# Designing an antibody Fv against a Hyphomicrobiales toxin

Our target is a toxin from Hyphomicrobiales: MRFDGYQLTPLAEADLEEIWVYTLNEWSLEQANSYINNVIDAFEGLRDGSKRDRPTDIRSGYLKYAVGSHVIYFWEDANSLIVVRILHGRMDVGRYL

We start from this antibody Fv, numbered sequentially along each chain: VH: QVQLQESGPGLVKPSETLSLTCTVSGFSSSNLFVHWVRQAPGKGLEWLGVIFEDGTTYYNTPFTSRLTISVDTSKNQFSLKLSSVTAADTAVYYCARLSGFRSTHWGQGTLVTVSS VL: EIVLTQSPDFQSVTPKEKVTITCRASQSVKMFFHWYQQKPDQSPKLLIKHISTRVSGIPSRFSGSGSGTDFTLTINSLEAEDAATYYCQQNNVLQSTFGQGTKLEIK

Folding the sequences together gives this model.
Amino acid sequence: MRFDGYQLTPLAEADLEEIWVYTLNEWSLEQANSYINNVIDAFEGLRDGSKRDRPTDIRSGYLKYAVGSHVIYFWEDANSLIVVRILHGRMDVGRYL
Amino acid sequence: QVQLQESGPGLVKPSETLSLTCTVSGFSSSNLFVHWVRQAPGKGLEWLGVIFEDGTTYYNTPFTSRLTISVDTSKNQFSLKLSSVTAADTAVYYCARLSGFRSTHWGQGTLVTVSS
Amino acid sequence: EIVLTQSPDFQSVTPKEKVTITCRASQSVKMFFHWYQQKPDQSPKLLIKHISTRVSGIPSRFSGSGSGTDFTLTINSLEAEDAATYYCQQNNVLQSTFGQGTKLEIK
């Protein structure tokens, strides 16, 4: 296992809610819940090391992982994975991080 | 801080329409939505419906003929109307944000009594 | 409609005891399952979201577990302040539903 656990910042929790509402409004509840399940599965895959992250240009120590149309931005704190933001792939990361 | 506050008359006569307003403050996102939940005295929580800021509404099935939920996004106000009320509609009525992704926010609740 | 059935309806418990409350869904709710606490004359308060994630500020004696249709709330060492009614809730479908509630009293 790469990390002992994971947790989301309040901003990352708000990002998840925004994704859910958007997907619900544009598609369906089933698709919104399926997409959210995929994002949360990515958190677990990053935590246990089965999914591979990438360094980011923004700040040393930040990592990223693409899932669907979004990118998970995270770092390690005390052997935990800290999900900082979950942003659409076309967003300007510097404004949001 | 997100805050929700219910308001409306506490007493409604049978066969009339129960009318409530929920005012939301402290919310800065474009994803505003509100649930309505009620609780009869000494009973459990009963979900009534949800409305999104674009006016899209979903109702609990037994209420579809009597319940109307609406929104005025310019005032961050959500309204509930329940027609043809009986004593069985006596309850504390809550408005709430029940996303499950971040902290939930509940109003303090308002008791509505249906009585002659 | 997804029906949530809690057990027990009522339990009188001694402080420091372990309490287990169960909730069964009539069909799978996946991870879209939550636990609330409601004290007399108060609005409900979210305790645990998405089966097992404790909300910030909730004591570690509260834990949730389960999957699909069968869920459990555990209070590992009951304190007097935990006397309340507990509700499960699902939002896997837009017609959200609550369990009928479990009332805990202190002996």
């Amino acid at each position: 296992m790469r990390f002992d656990g994971y947790q989301l910042t309040p901003l990352a929790e708000a990002d998840l809610e925004e994704i859910w509402v958007y997907t619900l409004n544009e598609w369906s509840l089933e698709q919104a819940n399926s997409y959210i399940n995929n994002v949360i599965d990515a958190f677990e895959g990053l935590r246990d090391g089965s999914k591979r992250d990438r360094p980011t240009d923004i700040r040393s120590g930040y990592l990223k992982y693409a899932v669907g149309s979004h990118v998970i931005y995270f770092w390690e704190d005390a052997n935990s994975l800290i999900v900082v933001r979950i942003l659409h792939g076309r967003m300007d990361v510097g404004r949001y991080l | 801080q997100v805050q929700l506050q219910e308001s409306g008359p506490g007493l409604v006569k049978p066969s009339e329409t129960l009318s409530l307003t929920c005012t939301v403050s402290g919310f800065s996102s474009s994803n505003l939505f509100v649930h309505w939940v009620r609780q009869a005295p000494g009973k459990g929580l009963e979900w009534l419906g949800v409305i999104f800021e674009d006016g899209t509404t979903y109702y609990n099935t037994p209420f579809t003929s009597r319940l109307t939920i609406s929104v005025d996004t310019s005032k961050n106000q959500f309204s509930l109307k329940l027609s043809s009320v009986t004593a069985a509609d006596t309850a504390v009525y809550y408005c709430a944000r029940l996303s499950g992704f971040r902290s939930t926010h509940w109003g303090q609740g308002t008791l509505v009594t249906v009585s002659s | 409609e997804i029906v949530l059935t809690q057990s027990p309806d009522f339990q009188s418990v001694t402080p420091k005891e372990k309490v287990t409350i169960t909730c069964r869904a009539s069909q799978s709710v996946k991870m879209f399952f939550h636990w609330y606490q409601q004290k007399p004359d108060q609005s409900p308060k979210l305790l645990i979201k998405h089966i097992s994630t404790r909300v910030s500020g909730i004591p570690s004696r509260f834990s949730g577990s389960g999957s699909g249709t069968d869920f459990t709330l555990t209070i590992n060492s009951l304190e007097a302040e935990d006397a309340a009614t507990y509700y499960c809730q699902q939002n896997n479908v837009l017609q959200s539903t609550f369990g009928q509630g479990t009332k805990l009293e202190i002996k």

Every structure and binding effect we discuss is inferred by computation rather than observed.

## 1. Heavy Arg102

With heavy p.Arg102Lys, predicted binding comes out weaker than for our starting Fv, which remains the working design. This CDR-H3 arginine lies against target Ala14 and Glu17 and forms a salt bridge with the glutamate. Lysine keeps the charge, yet the variant cannot be placed reliably on the toxin. We can infer that arginine's flat, hydrogen-bonding guanidinium group offers something beyond charge.

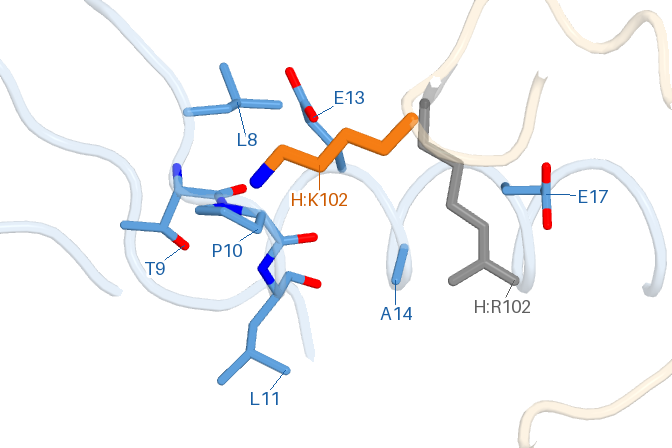
Heavy p.Arg102Lys is overlaid on the earlier pose, with the old side chain gray, the new one orange, and target residues including Glu13, Ala14 and Glu17 blue. Each close-up shows one of several predicted models, with close polar atoms joined by dashes; a bond that most other predictions lack is treated as absent in the text.

## 2. Heavy Phe33

The model says heavy p.Phe33Lys greatly weakens the interface. In CDR-H1, the phenylalanine rests on target Glu17 and Val21. You might expect a lysine to welcome that glutamate, but no dependable binding arrangement emerges. A flexible, charged chain probably cannot replace the ring's nonpolar packing, and phenylalanine stays.

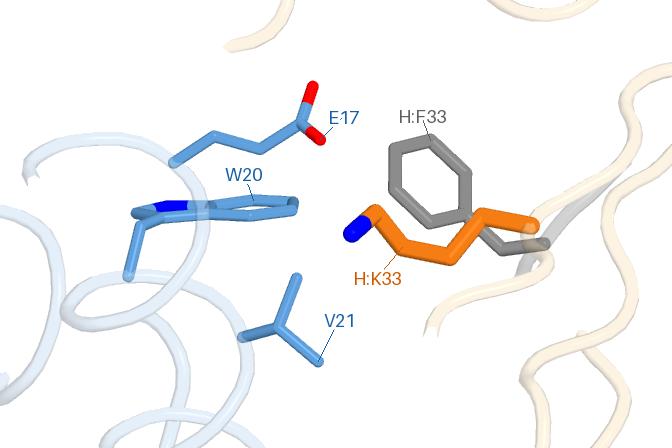
Heavy p.Phe33Lys is overlaid on the earlier pose beside target Glu17, Trp20 and Val21.

## 3. Heavy Phe101

Owing to heavy p.Phe101His, the complex is predicted to weaken. This CDR-H3 phenylalanine sits among target Leu16, Glu17, Trp20 and Ile36, a largely hydrophobic patch on the toxin's helices. With histidine, the binding geometry becomes uncertain. Its smaller, more polar ring is presumably a poorer match for those neighbours, so the change is dropped.

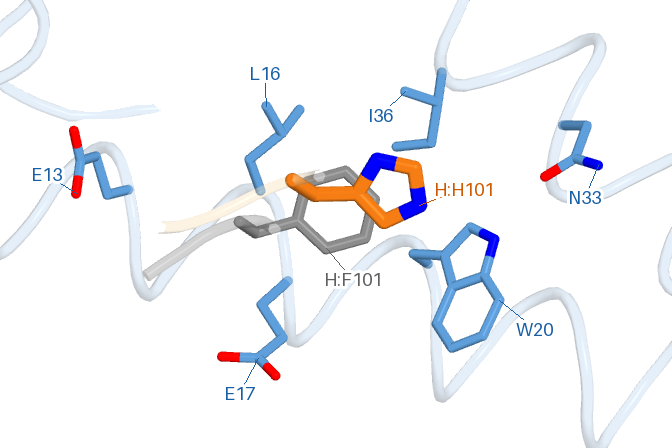
Heavy p.Phe101His appears among target residues including Leu16, Glu17, Trp20 and Ile36.

## 4. Heavy Phe52

Given heavy p.Phe52Val, the model expects diminished binding. Here a CDR-H2 ring leans on target Leu24, and the valine variant yields no trustworthy picture of the complex. Valine is hydrophobic too, but it is short and branches close to the backbone, so it may lack the reach. We keep phenylalanine.

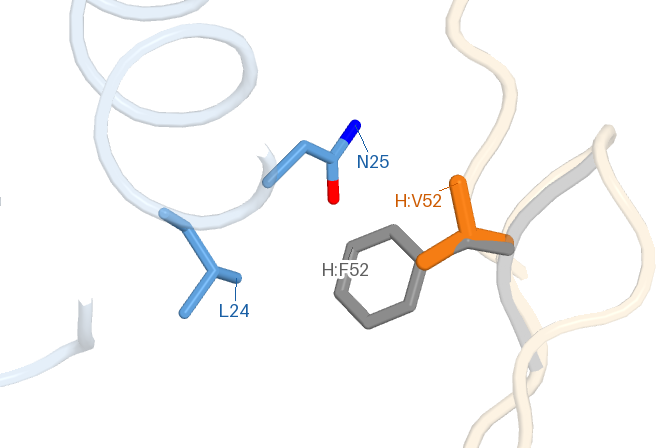
Heavy p.Phe52Val is overlaid on the earlier pose near target Leu24 and Asn25.

## 5. Heavy Thr57 and light Phe32

Now take the binder carrying heavy p.Thr57Lys + light p.Phe32Asp, which is predicted to bind far less well than the working design. Heavy Thr57, in CDR-H2, has no lasting contact with the toxin, whereas light Phe32, in CDR-L1, covers target Asn33, Ile36 and Asn37. The variant has no reliable placement. Trading that ring for a short acid is the likelier cause, although we cannot separate the changes. Neither is kept.

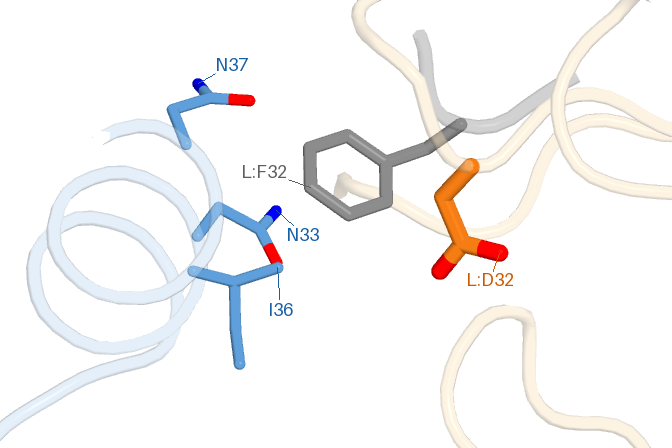
Light p.Phe32Asp is overlaid on the earlier pose beside target Asn33, Ile36 and Asn37.

## 6. Light Phe32

With light p.Phe32Ser, computed binding comes out weaker than for the working design. The ring that covers target Asn33, Ile36 and Asn37 is gone again, and again the docking is uncertain. Serine is uncharged and arrives alone, which suggests that losing the broad nonpolar surface is costly in itself. Phenylalanine stays.

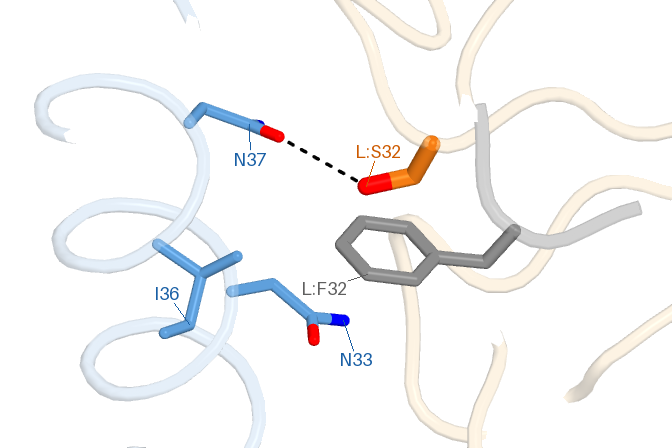
Light p.Phe32Ser is drawn with target Asn33, Ile36 and Asn37.

## 7. Heavy Ser103

The model says heavy p.Ser103Asn strengthens the interface, and this becomes our working design. Neither serine nor asparagine holds a steady contact with the toxin from this CDR-H3 position, so the contacts do not explain the gain. An effect on the loop's shape is possible, but that is conjecture.

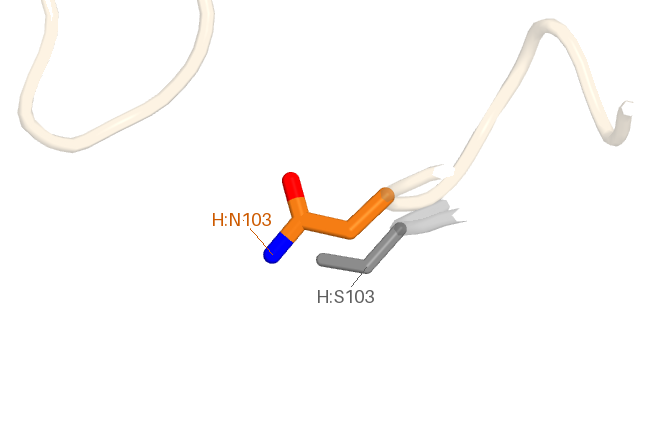
Heavy p.Ser103Asn appears with no target residue near enough to draw.

## 8. Heavy Ser30

After heavy p.Ser30Lys, the complex is predicted to hold about as well as before. The CDR-H1 serine makes no regular contact, while lysine reaches target Glu18 and forms a salt bridge. Why no gain? At the rim of an interface, an ion pair may only just repay the cost of shedding water and restraining a flexible chain. We stay with serine.

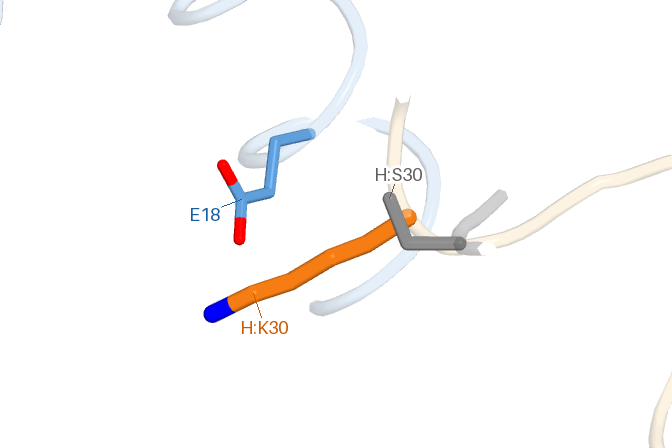
Heavy p.Ser30Lys is shown beside target Glu18.

## 9. Light Lys49

Given light p.Lys49Arg, the model expects essentially unaltered binding. This framework lysine forms a salt bridge with target Glu13, and arginine preserves it. In contrast to heavy position 102, either positive side chain seems to serve. The working design retains lysine.

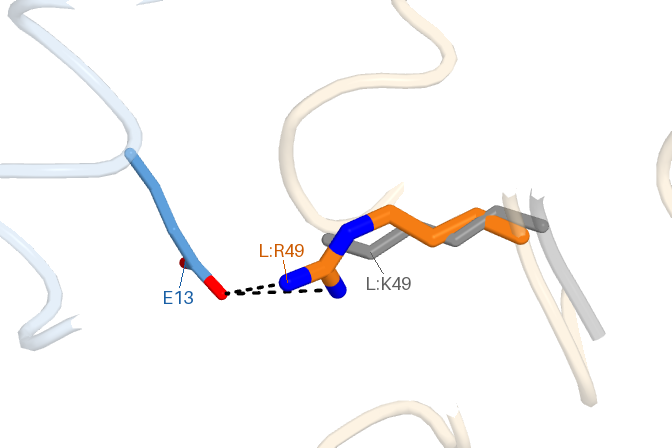
Light p.Lys49Arg is shown beside target Glu13.

## 10. Heavy Ser99 and Arg102

Consider the binder carrying heavy p.Ser99Phe + heavy p.Arg102Ser, which falls far short of the working design in predicted binding. Both original CDR-H3 residues engage target Glu17, serine through a hydrogen bond and arginine through a salt bridge. The arginine also lies along target Glu13 and Ala14.

The variant finds no convincing fit. Lost polar bonds, crowding by the new ring, or both could be responsible, and we discard the pair.

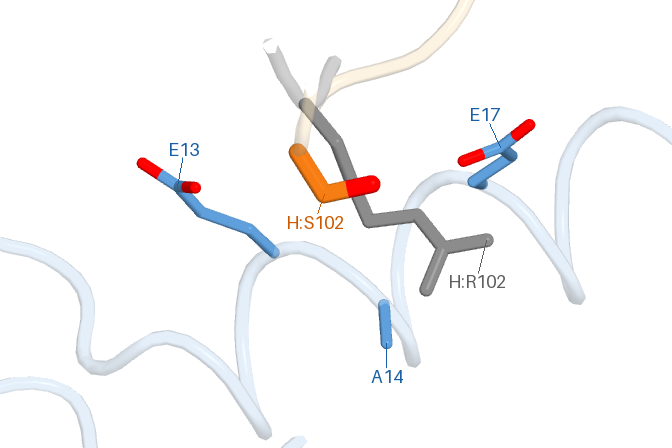
Heavy p.Arg102Ser is drawn with target Glu13, Ala14 and Glu17.

## 11. Heavy Arg97 and light Lys49

With heavy p.Arg97Leu + light p.Lys49Tyr, modelled binding comes out weaker than for the working design. Two salt bridges disappear. In CDR-H3, leucine loses the arginine's hold on target Glu17, while the framework tyrosine offers target Glu13 only a hydrogen bond.

The binder also shifts. Among other rearrangements, heavy Phe33 trades target Glu17 for Leu24, heavy Phe101 leaves target Ile36, and heavy Asn103 meets target Glu17. Less positive charge facing the acidic patch is a plausible explanation, though neither change is tested alone. We keep neither.

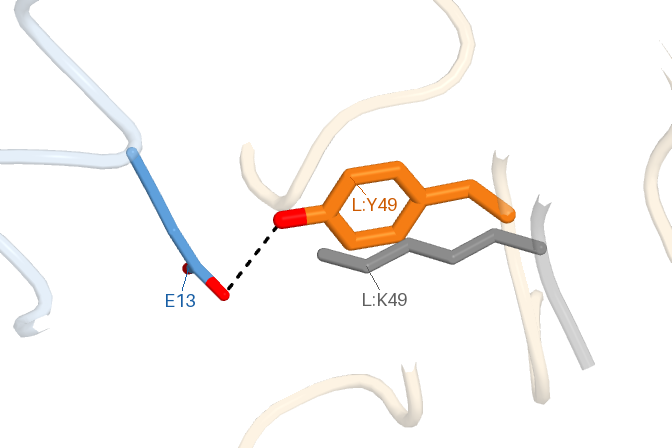
Light p.Lys49Tyr is shown beside target Glu13.

## 12. Heavy Asp54 and light Asn92

The model says heavy p.Asp54Ser + light p.Asn92Phe greatly strengthens the interface, and both enter the working design. In CDR-H2, an aspartate without a stable contact becomes a serine that grazes target Asn25. In CDR-L3, a backbone hydrogen bond to target Asn33 gives way to a ring resting on target Asn37.

Contacts spread elsewhere too: heavy Tyr58 meets target Leu29, light Phe32 reaches target Ile40, and light Lys30 forms a salt bridge with target Asp41. Broader packing may help, as may removing an acid from a binder facing several glutamates. The credit belongs to the pair.

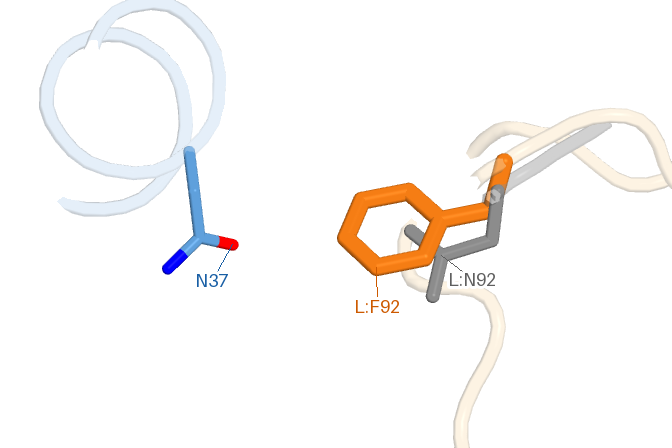
Light p.Asn92Phe appears beside target Asn37, with the old binder overlaid on the new pose.

## 13. Light Met31

Following light p.Met31Ile, the complex is expected to stay about as strong. Both side chains press against target Ile40 from CDR-L1. That contact apparently accepts either a flexible or a branched hydrophobic partner, and methionine carries on.

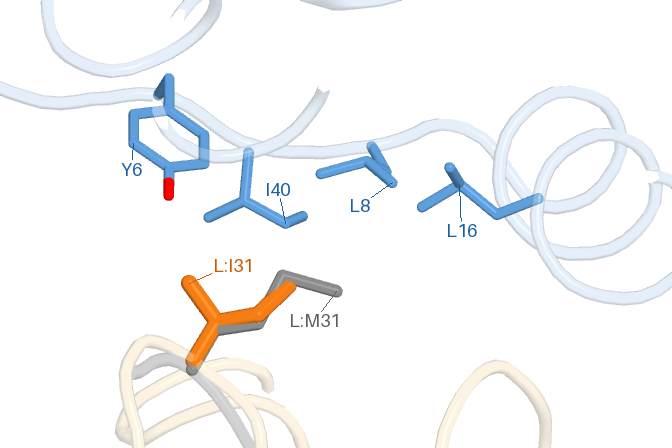
Light p.Met31Ile is drawn with target Tyr6, Leu8, Leu16 and Ile40.

## 14. Heavy Arg97 and light Leu94

Given heavy p.Arg97His + light p.Leu94Met, the model expects much the same binding. Histidine only brushes target Glu17, where arginine makes a salt bridge. In CDR-L3, methionine keeps leucine's contacts with target Trp20 and Leu29, and elsewhere heavy Phe33 picks up target Trp20.

So this salt bridge seems dispensable, unless the packing compensates for it. That hints at a role for light Lys49 in round 11. The working design is unchanged.

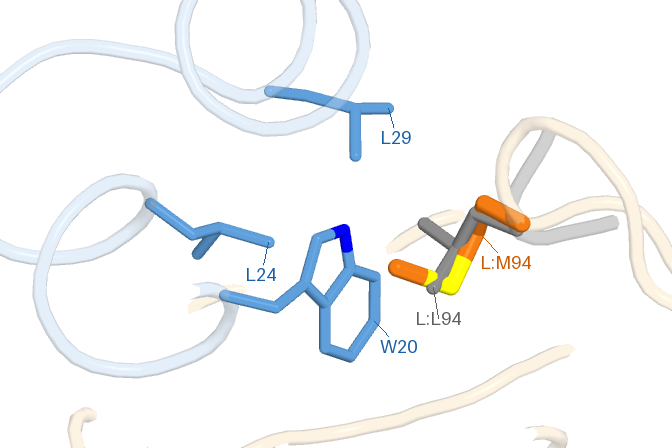
Light p.Leu94Met is drawn with target Trp20, Leu24 and Leu29.

## 15. Heavy Ser99 and light Lys49

Next comes the binder carrying heavy p.Ser99Asn + light p.Lys49Asn, predicted to underperform the working design by a wide margin. We replace both the serine that hydrogen-bonds to target Glu17 and the lysine that pairs with target Glu13, and the complex can no longer be modelled with confidence. Asparagine lacks lysine's charge and reach, which may matter, but the serine change could contribute too. Both are dropped.

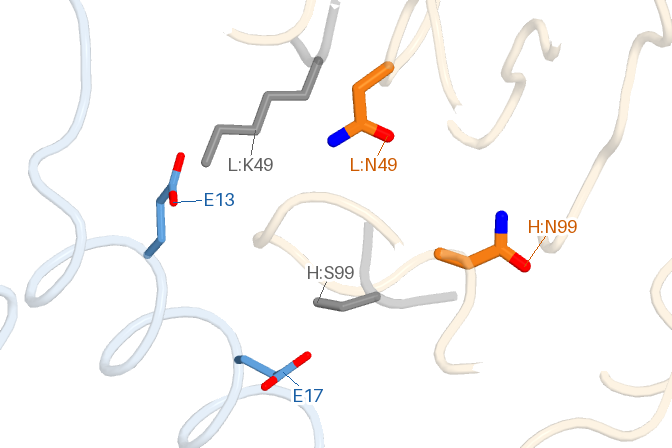
Heavy p.Ser99Asn + light p.Lys49Asn are shown with target Glu13 and Glu17.

## 16. Heavy Phe52 and Ser99

With heavy p.Phe52Leu + heavy p.Ser99Asp, predicted binding comes out about equal to the working design. Phenylalanine contacts target Trp20 and Leu24, whereas leucine merely skims the latter. Aspartate replaces serine's hydrogen bond with a negative charge right against target Glu17, and heavy Arg102 loses touch with target Glu13.

All that sounds costly, so the local contacts do not explain the tie. New packing may compensate: heavy Phe33 on target Trp20, light Lys30 on target Ile40, and light Phe92 on target Asn33. We adopt neither change.

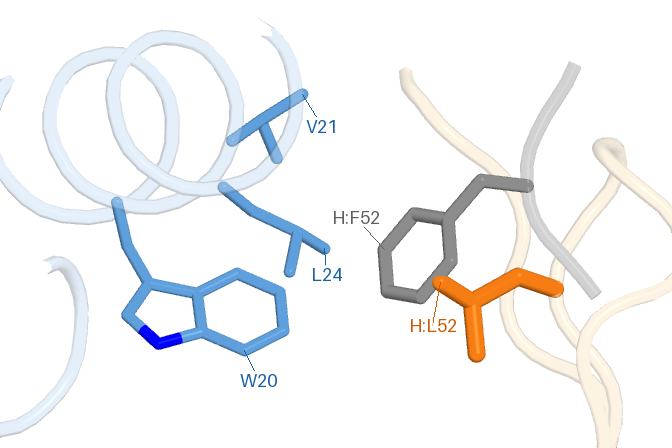
Heavy p.Phe52Leu is drawn with target Trp20, Val21 and Leu24.

## 17. Heavy Gly100 and light Lys30

The model says heavy p.Gly100Pro + light p.Lys30Ser strengthens the interface, and we keep both. In CDR-H3, glycine has no consistent contact, while proline settles against target Trp20, as does heavy Phe33. In CDR-L1, serine gives up lysine's packing on target Asn37 and its salt bridge with target Asp41, and just grazes target Ile40. Light His50 also leaves target Glu13.

Proline often packs well against tryptophan and can stiffen a loop, which might outweigh those losses, but we cannot assign the gain to either change alone.

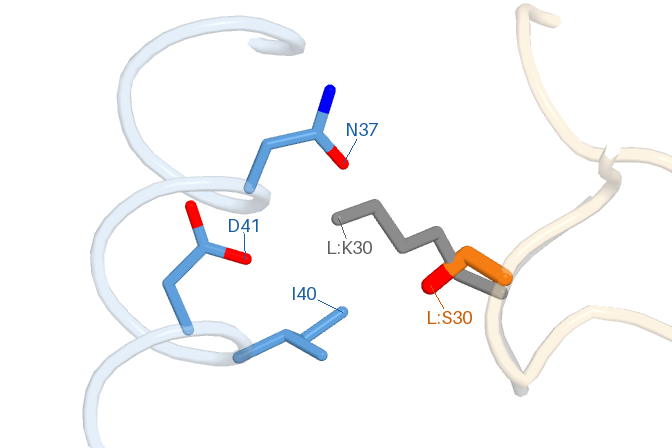
Light p.Lys30Ser is drawn with target Asn37, Ile40 and Asp41.

## What this target wants from a binder

Our best design carries heavy p.Asp54Ser + p.Gly100Pro + p.Ser103Asn and light p.Lys30Ser + p.Asn92Phe. It is predicted to bind far better than the start, with a confidently modelled interface.

Here is its sequence: VH: QVQLQESGPGLVKPSETLSLTCTVSGFSSSNLFVHWVRQAPGKGLEWLGVIFESGTTYYNTPFTSRLTISVDTSKNQFSLKLSSVTAADTAVYYCARLSPFRNTHWGQGTLVTVSS VL: EIVLTQSPDFQSVTPKEKVTITCRASQSVSMFFHWYQQKPDQSPKLLIKHISTRVSGIPSRFSGSGSGTDFTLTINSLEAEDAATYYCQQNFVLQSTFGQGTKLEIK

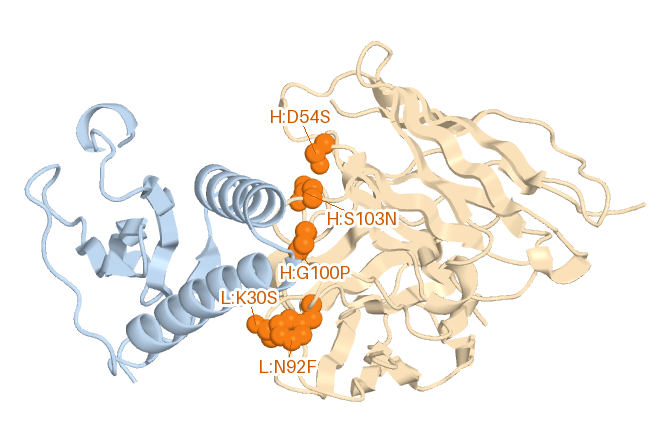
The whole final complex shows the target in pale blue, the binder in pale orange, and side chains that differ from the start as orange spheres.

So what do the predictions favor? First, positive partners for target Glu13 and Glu17: arginine specifically at heavy 102, and lysine or arginine at light 49. Heavy Arg97 and Ser99 also engage this patch, but look more negotiable, since histidine and aspartate, respectively, are tolerated within paired changes.

Second, they favor broad hydrophobic cover over the target's helices. Keep phenylalanine at heavy 33 and 101, around target Trp20, and at light 32, which ends up against target Ile40. Heavy 52 appears to need a hydrophobic side chain long enough to reach target Leu24, while light 31 and 94 accept similar nonpolar replacements. The favored additions are heavy Asn103, heavy Ser54 together with light Phe92, and heavy Pro100 together with light Ser30.

Finally, the predictions advise against making the central rings small or polar, or stripping positive charge from heavy 102 and light 49. And do not judge a design by its salt bridges alone: adding one to target Glu18 brings no predicted gain, and our best design does without the one to target Asp41.